# Fitting a nanobody to a mixed polar and hydrophobic site

The site considered here, on glutathione peroxidase from Rheinheimera, places hydrophobic side chains beside charged groups and exposed backbone. A binder must cover the nonpolar surface while compensating any polar group that it strips of water.

Target sequence: MNDTVKNDTARPELPDRLSVNPRSKHYVAAIFEHDIGIKLNGKERFDVEEYCISEGWVKVAAAKALDRRGQPLLMTLKGTVEAFYR

Starting nanobody: EVQLQASGGGFVQPGGSLRLSCAASGAIGGLLSAGWFRQAPGKEREFVSAIILKMSSIHYYADSVKGRFTISRDNSKNTVYLQMNSLRAEDTATYYCAWSKDYLDDDDADYWGQGTQVTVSS

The structures are predictions, and each outcome comes from comparing modelled interfaces, with nothing measured. Numbering is sequential along each chain, not by an antibody scheme. Target residues are labelled as such; all others belong to the nanobody.

Initially, M55 in CDR2 nestles among target V20, F32, I36, I38, V48, E49 and Y51, while framework Y60 lies against target K64, A65 and L66. Each variant is built on, and compared with, the current lead.

## Variant 1: I58->V/D105->A

I58 in CDR2 rests on target D47 and A61, and D105 in CDR3 on target G70. The variant is predicted to bind better and becomes the current lead. Both smaller residues keep those contacts, while V58 adds target K64 and A105 adds target L66, suggesting a closer fit against this loop.

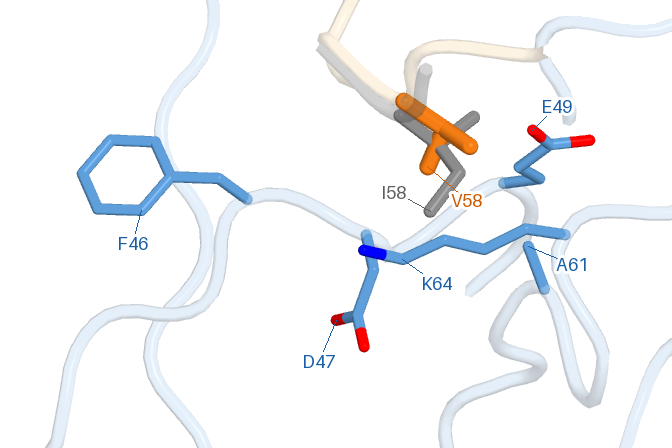
I58->V near target F46, D47, E49, A61 and K64, with the old side chain gray, the new one orange and the target blue. The close-ups each come from a single predicted structure, whose polar contacts are dashed; the description keeps to bonds found in a majority of the models.

## Variant 2: G30->S/V58->G/L104->I

V58 contacts target D47, A61 and K64; G30 and L104 only graze target Y27 and L66, respectively. Predicted affinity is lower. S30 finds no steady partner, I104 remains marginal and G58 hardly reaches the surface. Losing the valine's packing may outweigh Y60's new contacts with target A61 and P72.

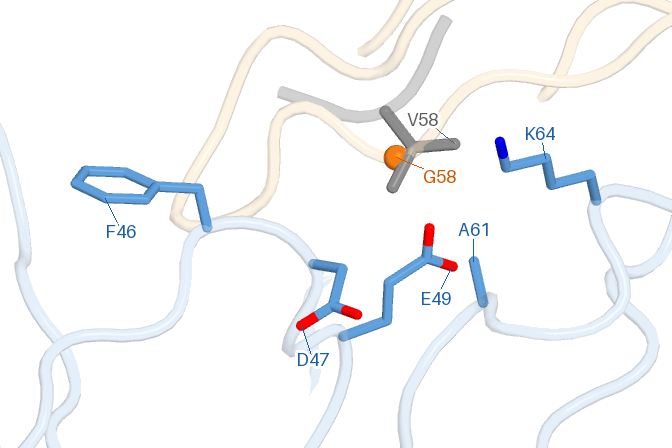
V58->G near target D47, A61 and K64.

## Variant 3: L32->Y/I52->Y/D102->M

L32 leans on target V20, I52 brushes target E49, and D102 forms a salt bridge with target R23. The modelled interface deteriorates sharply, leaving no reliable binding geometry. Crowding by two rings and removal of the charge pair are both plausible causes.

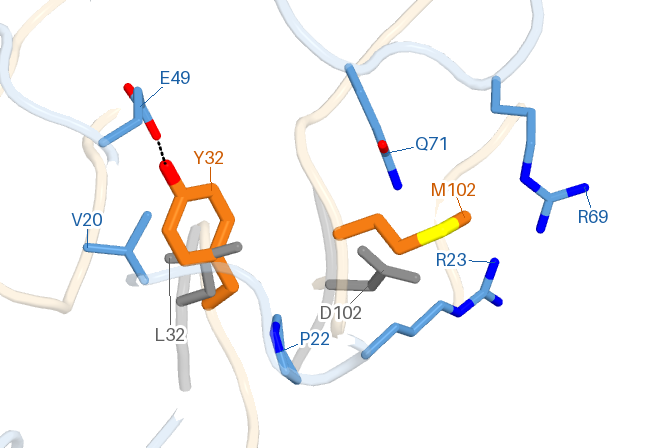
L32->Y and D102->M near target V20, P22 and R23.

## Variant 4: G29->R/K54->V/S57->T

G29 skims target F32 and E33. K54 touches target V20 and F32, hydrogen bonding to the latter's backbone, and S57 pairs backbone to backbone with target F46. The combination is computed to be favorable and becomes the current lead.

R29 now lies against target E33, V54 keeps the packing without the hydrogen bond, and T57 preserves the pairing, though A105 leaves target G70. Arginine may suit its acidic neighbor, but no single change can be credited.

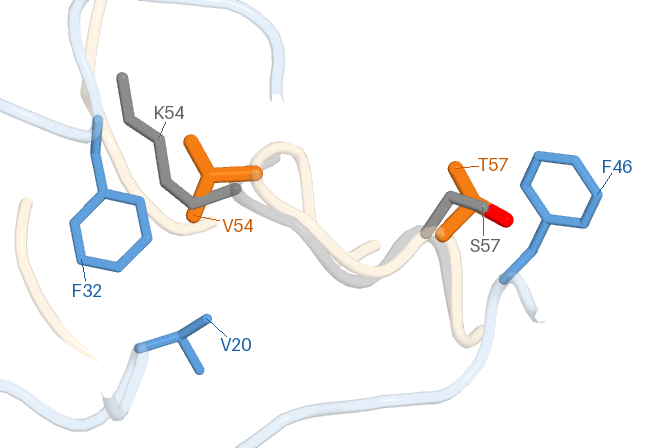
K54->V and S57->T with target V20, F32 and F46.

## Variant 5: R29->K/G30->D/S56->D

R29 contacts target E33, G30 lightly meets target F32 and E33, and S56 skirts target residues F46 to E49. This variant scores far below the current lead. The nanobody shifts, D56 has no stable contact, and M55 loses target F32, I38 and V48. The added carboxylates are probably repelled by this acidic surface.

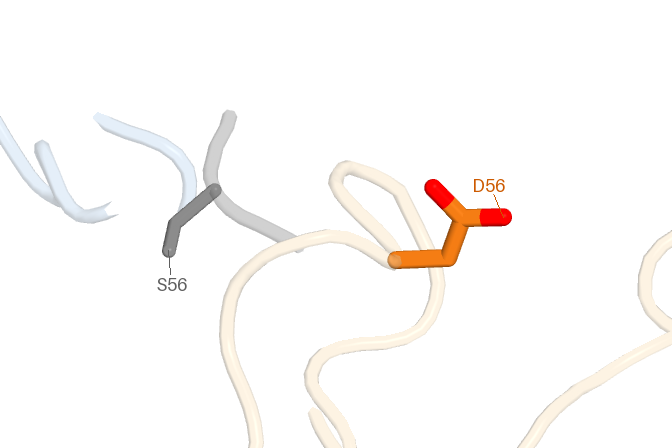
S56->D, with the old binder laid onto the new pose and no target residue close enough to draw.

## Variant 6: S56->L/V58->R/D102->L

S56 and V58 sit by target D47, while D102 engages target P22 and R23. Predicted binding is much worse, and no dependable pose emerges. The longer CDR2 side chains may not fit, and leucine cannot replace the salt bridge.

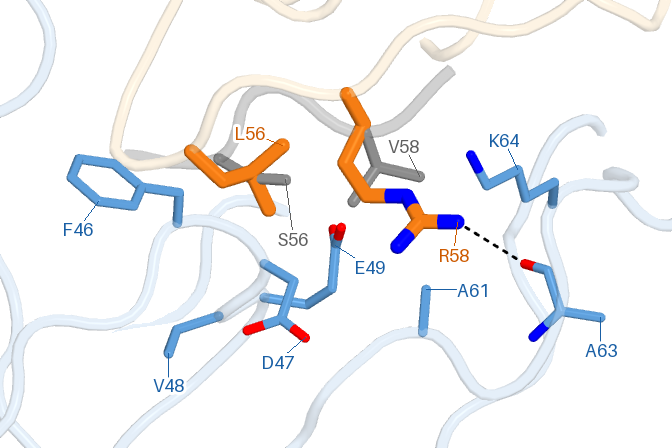
V58->R and S56->L near target D47, E49, A61 and K64.

## Variant 7: T57->R/D102->K/Y103->R

T57 pairs with target F46 and D102 with target R23. Y103 touches target N21 and P72 and hydrogen bonds to target E49. Predicted affinity falls steeply. R103 gains a salt bridge to target E49, but K102 loses the one to target R23, and R57 approaches target R86. One new charge pair apparently cannot offset these mismatches.

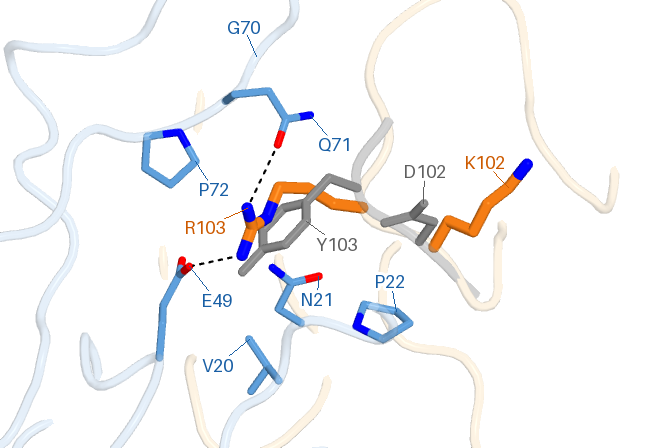
Y103->R and D102->K near target P22, E49, Q71 and P72.

## Variant 8: L32->I/V54->N

Both original residues contact target V20, and V54 also meets target F32. The pair of changes is computed to be unfavorable. N54 hydrogen bonds to the backbone of target F32, H34 and I36, but neither new residue sits firmly on target V20. The polar gains may not repay the lost hydrophobic contact.

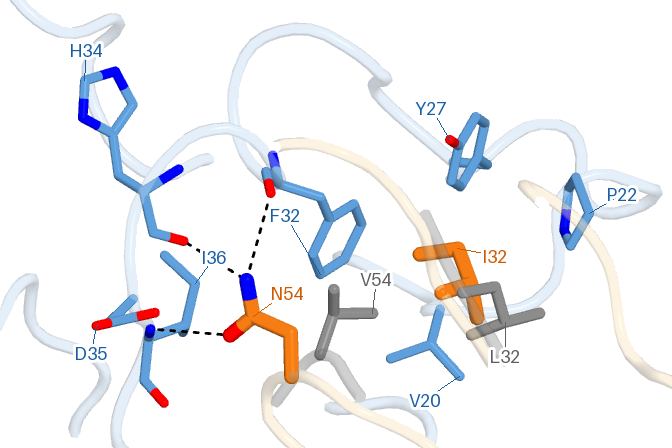
V54->N and L32->I with target V20, F32, H34 and I36.

## Variant 9: G30->Y/S56->Q/Y103->S

G30 and S56 make only glancing contacts, whereas Y103 fits among target N21, E49 and P72. The variant is predicted to bind far worse and cannot be placed with confidence. It plausibly adds bulk where room is scarce while removing a useful ring.

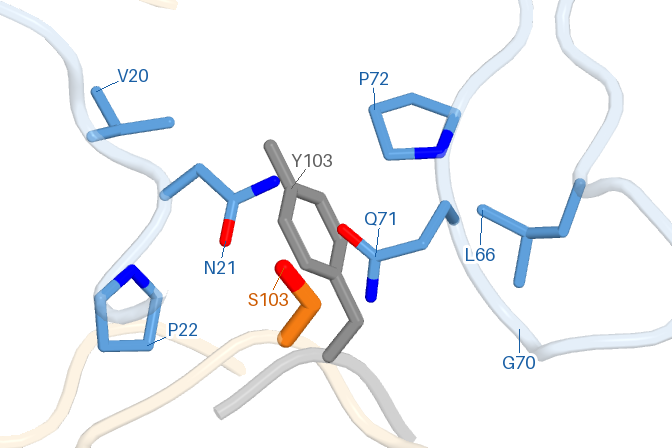
Y103->S, laid onto the earlier pose, near target N21, L66 and P72.

## Variant 10: G30->P/V58->T/Y103->W

G30 borders target F32 and E33, V58 meets target D47, A61 and K64, and Y103 bonds to target E49. The modelled interface deteriorates greatly. P30 gains packing, but T58 loosens, and W103 keeps target N21 and P72 without the hydrogen bond. Those losses probably dominate.

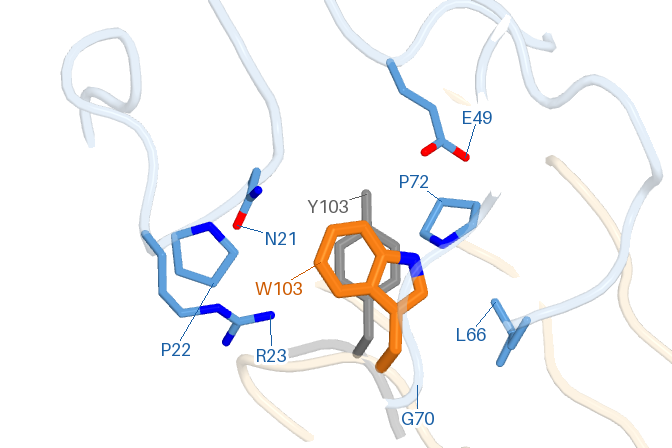
Y103->W near target N21, E49 and P72.

## Variant 11: S56->D/Y103->F

S56 lies near target D47 and E49, and Y103 donates a hydrogen bond to the latter. Predicted affinity is much lower, with no settled pose. Target E49 would lose a hydroxyl partner and gain a like-charged neighbor, either of which could be responsible.

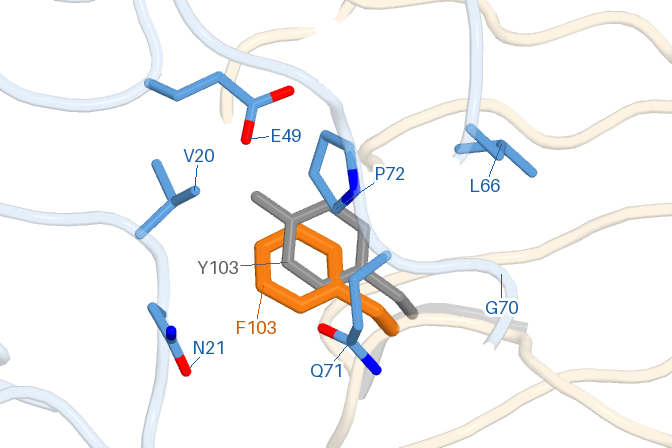
Y103->F near target N21, E49 and P72.

## Variant 12: S56->T/D106->S

S56 loosely borders target F46 to E49, and D106 grazes target R68. The variant scores below the current lead. T56 packs against target F46, D47 and V48 and hydrogen bonds to their backbone, while S106 has no lasting contact. These contacts do not readily explain the decline.

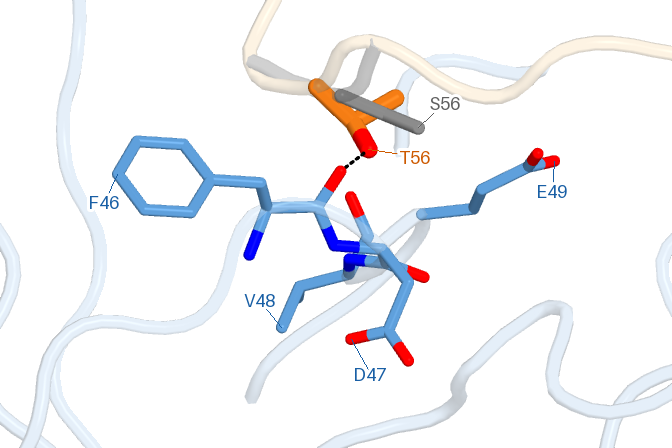
S56->T beside target F46, D47, V48 and E49.

## Variant 13: M55->L/T57->N/D102->T

M55 fills the hydrophobic patch, T57 pairs with target F46, and D102 bridges to target R23. Together the changes are computed to be strongly unfavorable. N57 retains the backbone bond, but L55 misses target F32 and Y51, and T102 loses the salt bridge. Poorer filling and the missing charge may both contribute.

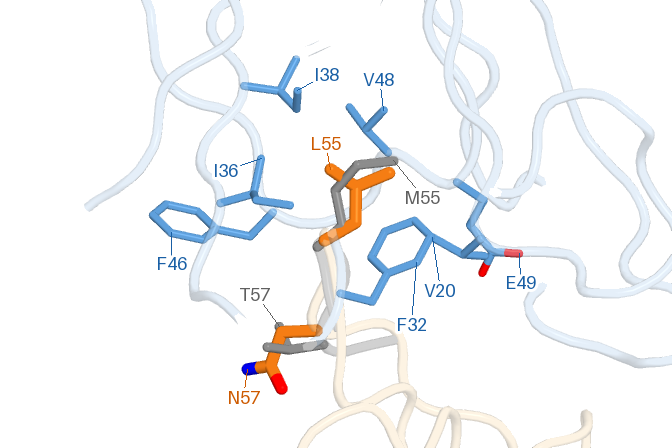
M55->L and T57->N among target V20, F32, I36, I38 and F46.

## Variant 14: S56->F/D102->Y/D106->G

S56 adjoins target V48, D102 pairs with target R23, and D106 just reaches target R68. Binding is predicted to be far weaker. Without a trustworthy pose, crowding at position 56 and loss of the charge pair remain conjectures.

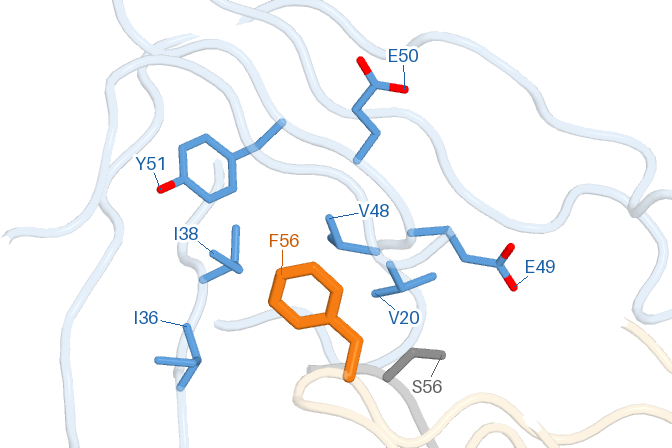
S56->F near target V48, E49, E50 and Y51.

## Variant 15: L32->I/I52->R/V54->N

L32 and V54 cover target V20, and I52 scarcely reaches target E49. The modelled interface improves, making this the current lead.

R52 forms a salt bridge with target E49, I32 contacts target V20, and N54 bonds to the backbone of target F32, H34 and I36. S56 gains backbone pairing with target V48 and framework F47 meets target L66, although V58 and Y103 lose some packing. Only I52->R separates this design from variant 8, so arginine accounts for the reversal, probably through its charge pair.

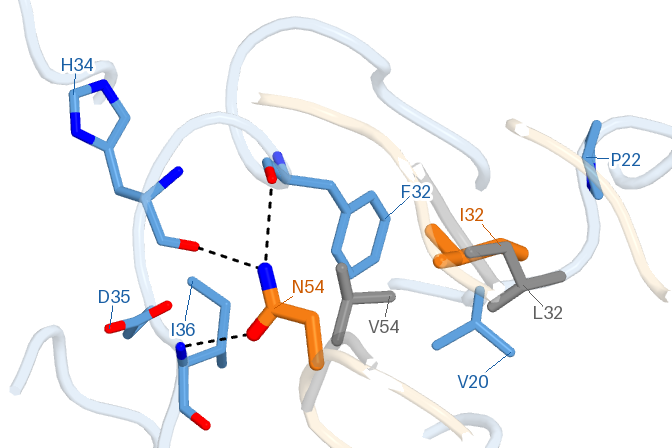
V54->N and L32->I with target V20, F32, H34 and I36.

## Variant 16: G30->V/R52->Y/H59->E

R52 pairs with target E49, while G30 brushes target F32 and E33, and H59 target K64. Predicted affinity drops heavily, and the orientation becomes uncertain. Tyrosine cannot form the salt bridge and, as in variant 3, may fit poorly.

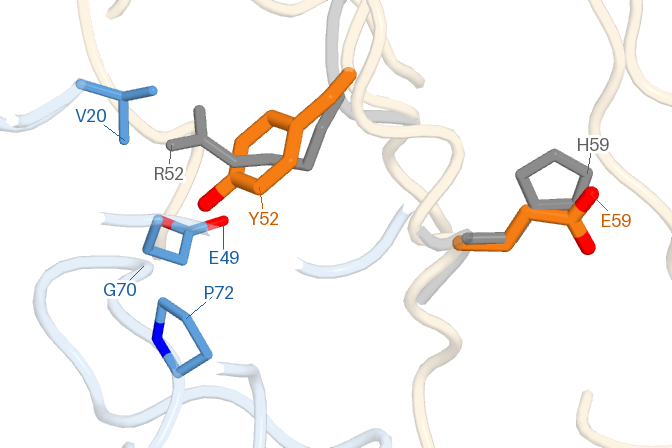
R52->Y and H59->E, laid onto the earlier pose, with target V20, E49, G70 and P72.

## Variant 17: G30->N/N54->W/T57->S

G30 is peripheral, N54 bonds to target F32, H34 and I36, and T57 to target F46. This design scores far below the current lead and lacks a convincing pose. Serine supported pairing at position 57 earlier, so the bulky tryptophan is a likelier cause.

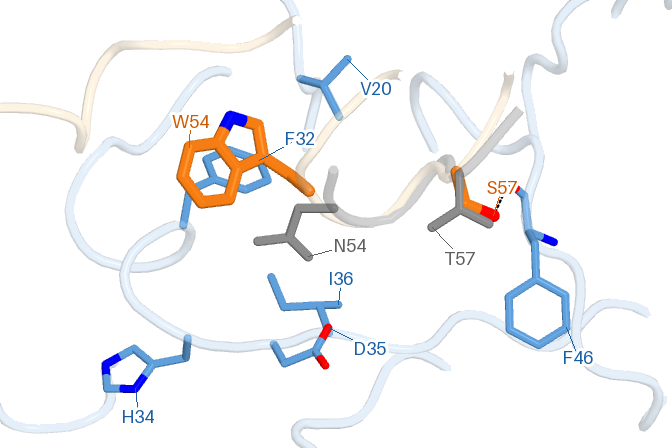
N54->W and T57->S near target F32, H34, I36 and F46.

## Variant 18: G30->S/I32->L/N54->K

G30 skims target F32 and E33, I32 touches target V20, and N54 bonds to the backbone around target H34. Predicted affinity is essentially unchanged, and the current lead stays. S30 and L32 mirror their predecessors. K54 keeps the bond to target F32 and adds a salt bridge to target D35, perhaps balancing the hydrogen bonds it gives up.

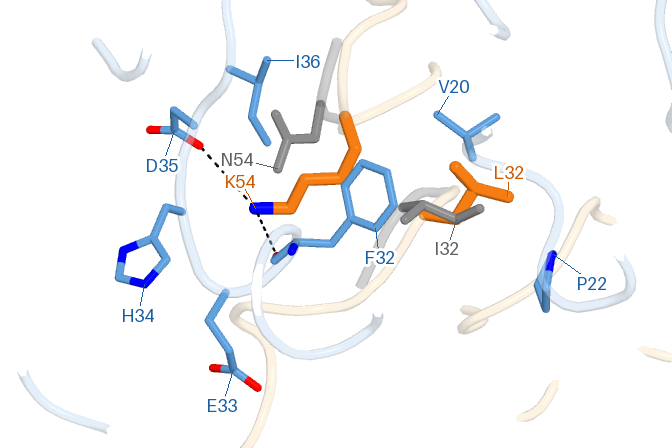
N54->K and I32->L near target V20, F32 and D35.

## Variant 19: R29->E/N54->D/S56->T

R29 and N54 donate hydrogen bonds to the backbone around target E33, while S56 bonds to target V48 and E49. The set is computed to be highly unfavorable, with no clear docking arrangement. The new carboxylates cannot replace those donors and probably repel target E33 and D35.

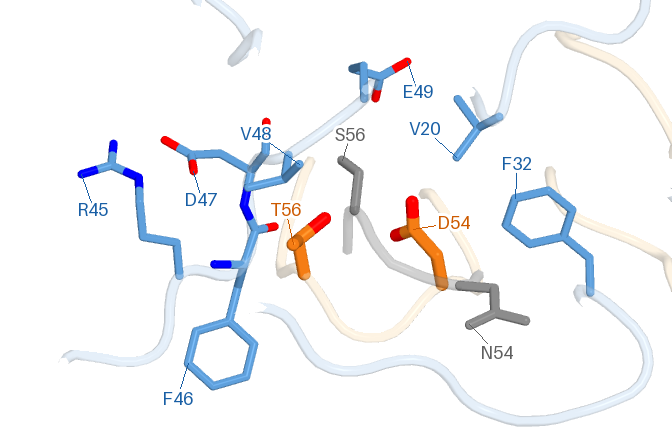
N54->D and S56->T, laid onto the earlier pose, near target F32, D47, V48 and E49.

## The resulting design

Variant 15 is the best overall and is predicted to bind far better than the starting nanobody. It carries G29->R/L32->I/I52->R/K54->N/S57->T/I58->V/D105->A.

Final sequence: EVQLQASGGGFVQPGGSLRLSCAASGAIRGLISAGWFRQAPGKEREFVSAIRLNMSTVHYYADSVKGRFTISRDNSKNTVYLQMNSLRAEDTATYYCAWSKDYLADDDADYWGQGTQVTVSS

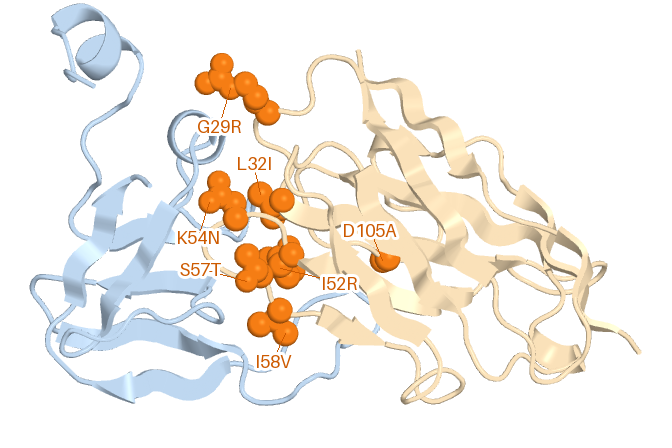
The final complex, with the target pale blue, the binder pale orange and side chains that differ from the start as orange spheres.

## What this target wants

The predictions favor an interface centered on CDR2. M55 fills the hydrophobic patch, small S56 and T57 pair with the target backbone, and compact V58 supplies packing. Position 54 accommodates asparagine or lysine as a hydrogen bond donor, and leucine or isoleucine at 32 covers target V20. Framework F47 and Y60 provide aromatic contact around target L66.

Complementary polar groups surround this core: R52 and the Y103 hydroxyl meet target E49, R29 meets target E33, K77 pairs with target D35, and D102 with target R23. Only R52's benefit is isolated by a direct comparison; the other preferences are inferred from contacts and grouped changes.

The predictions disfavor designs that replace S56, D102 or Y103, put large rings at 52 or 54, or bring carboxylates from CDR1 or CDR2 toward the target's acidic residues.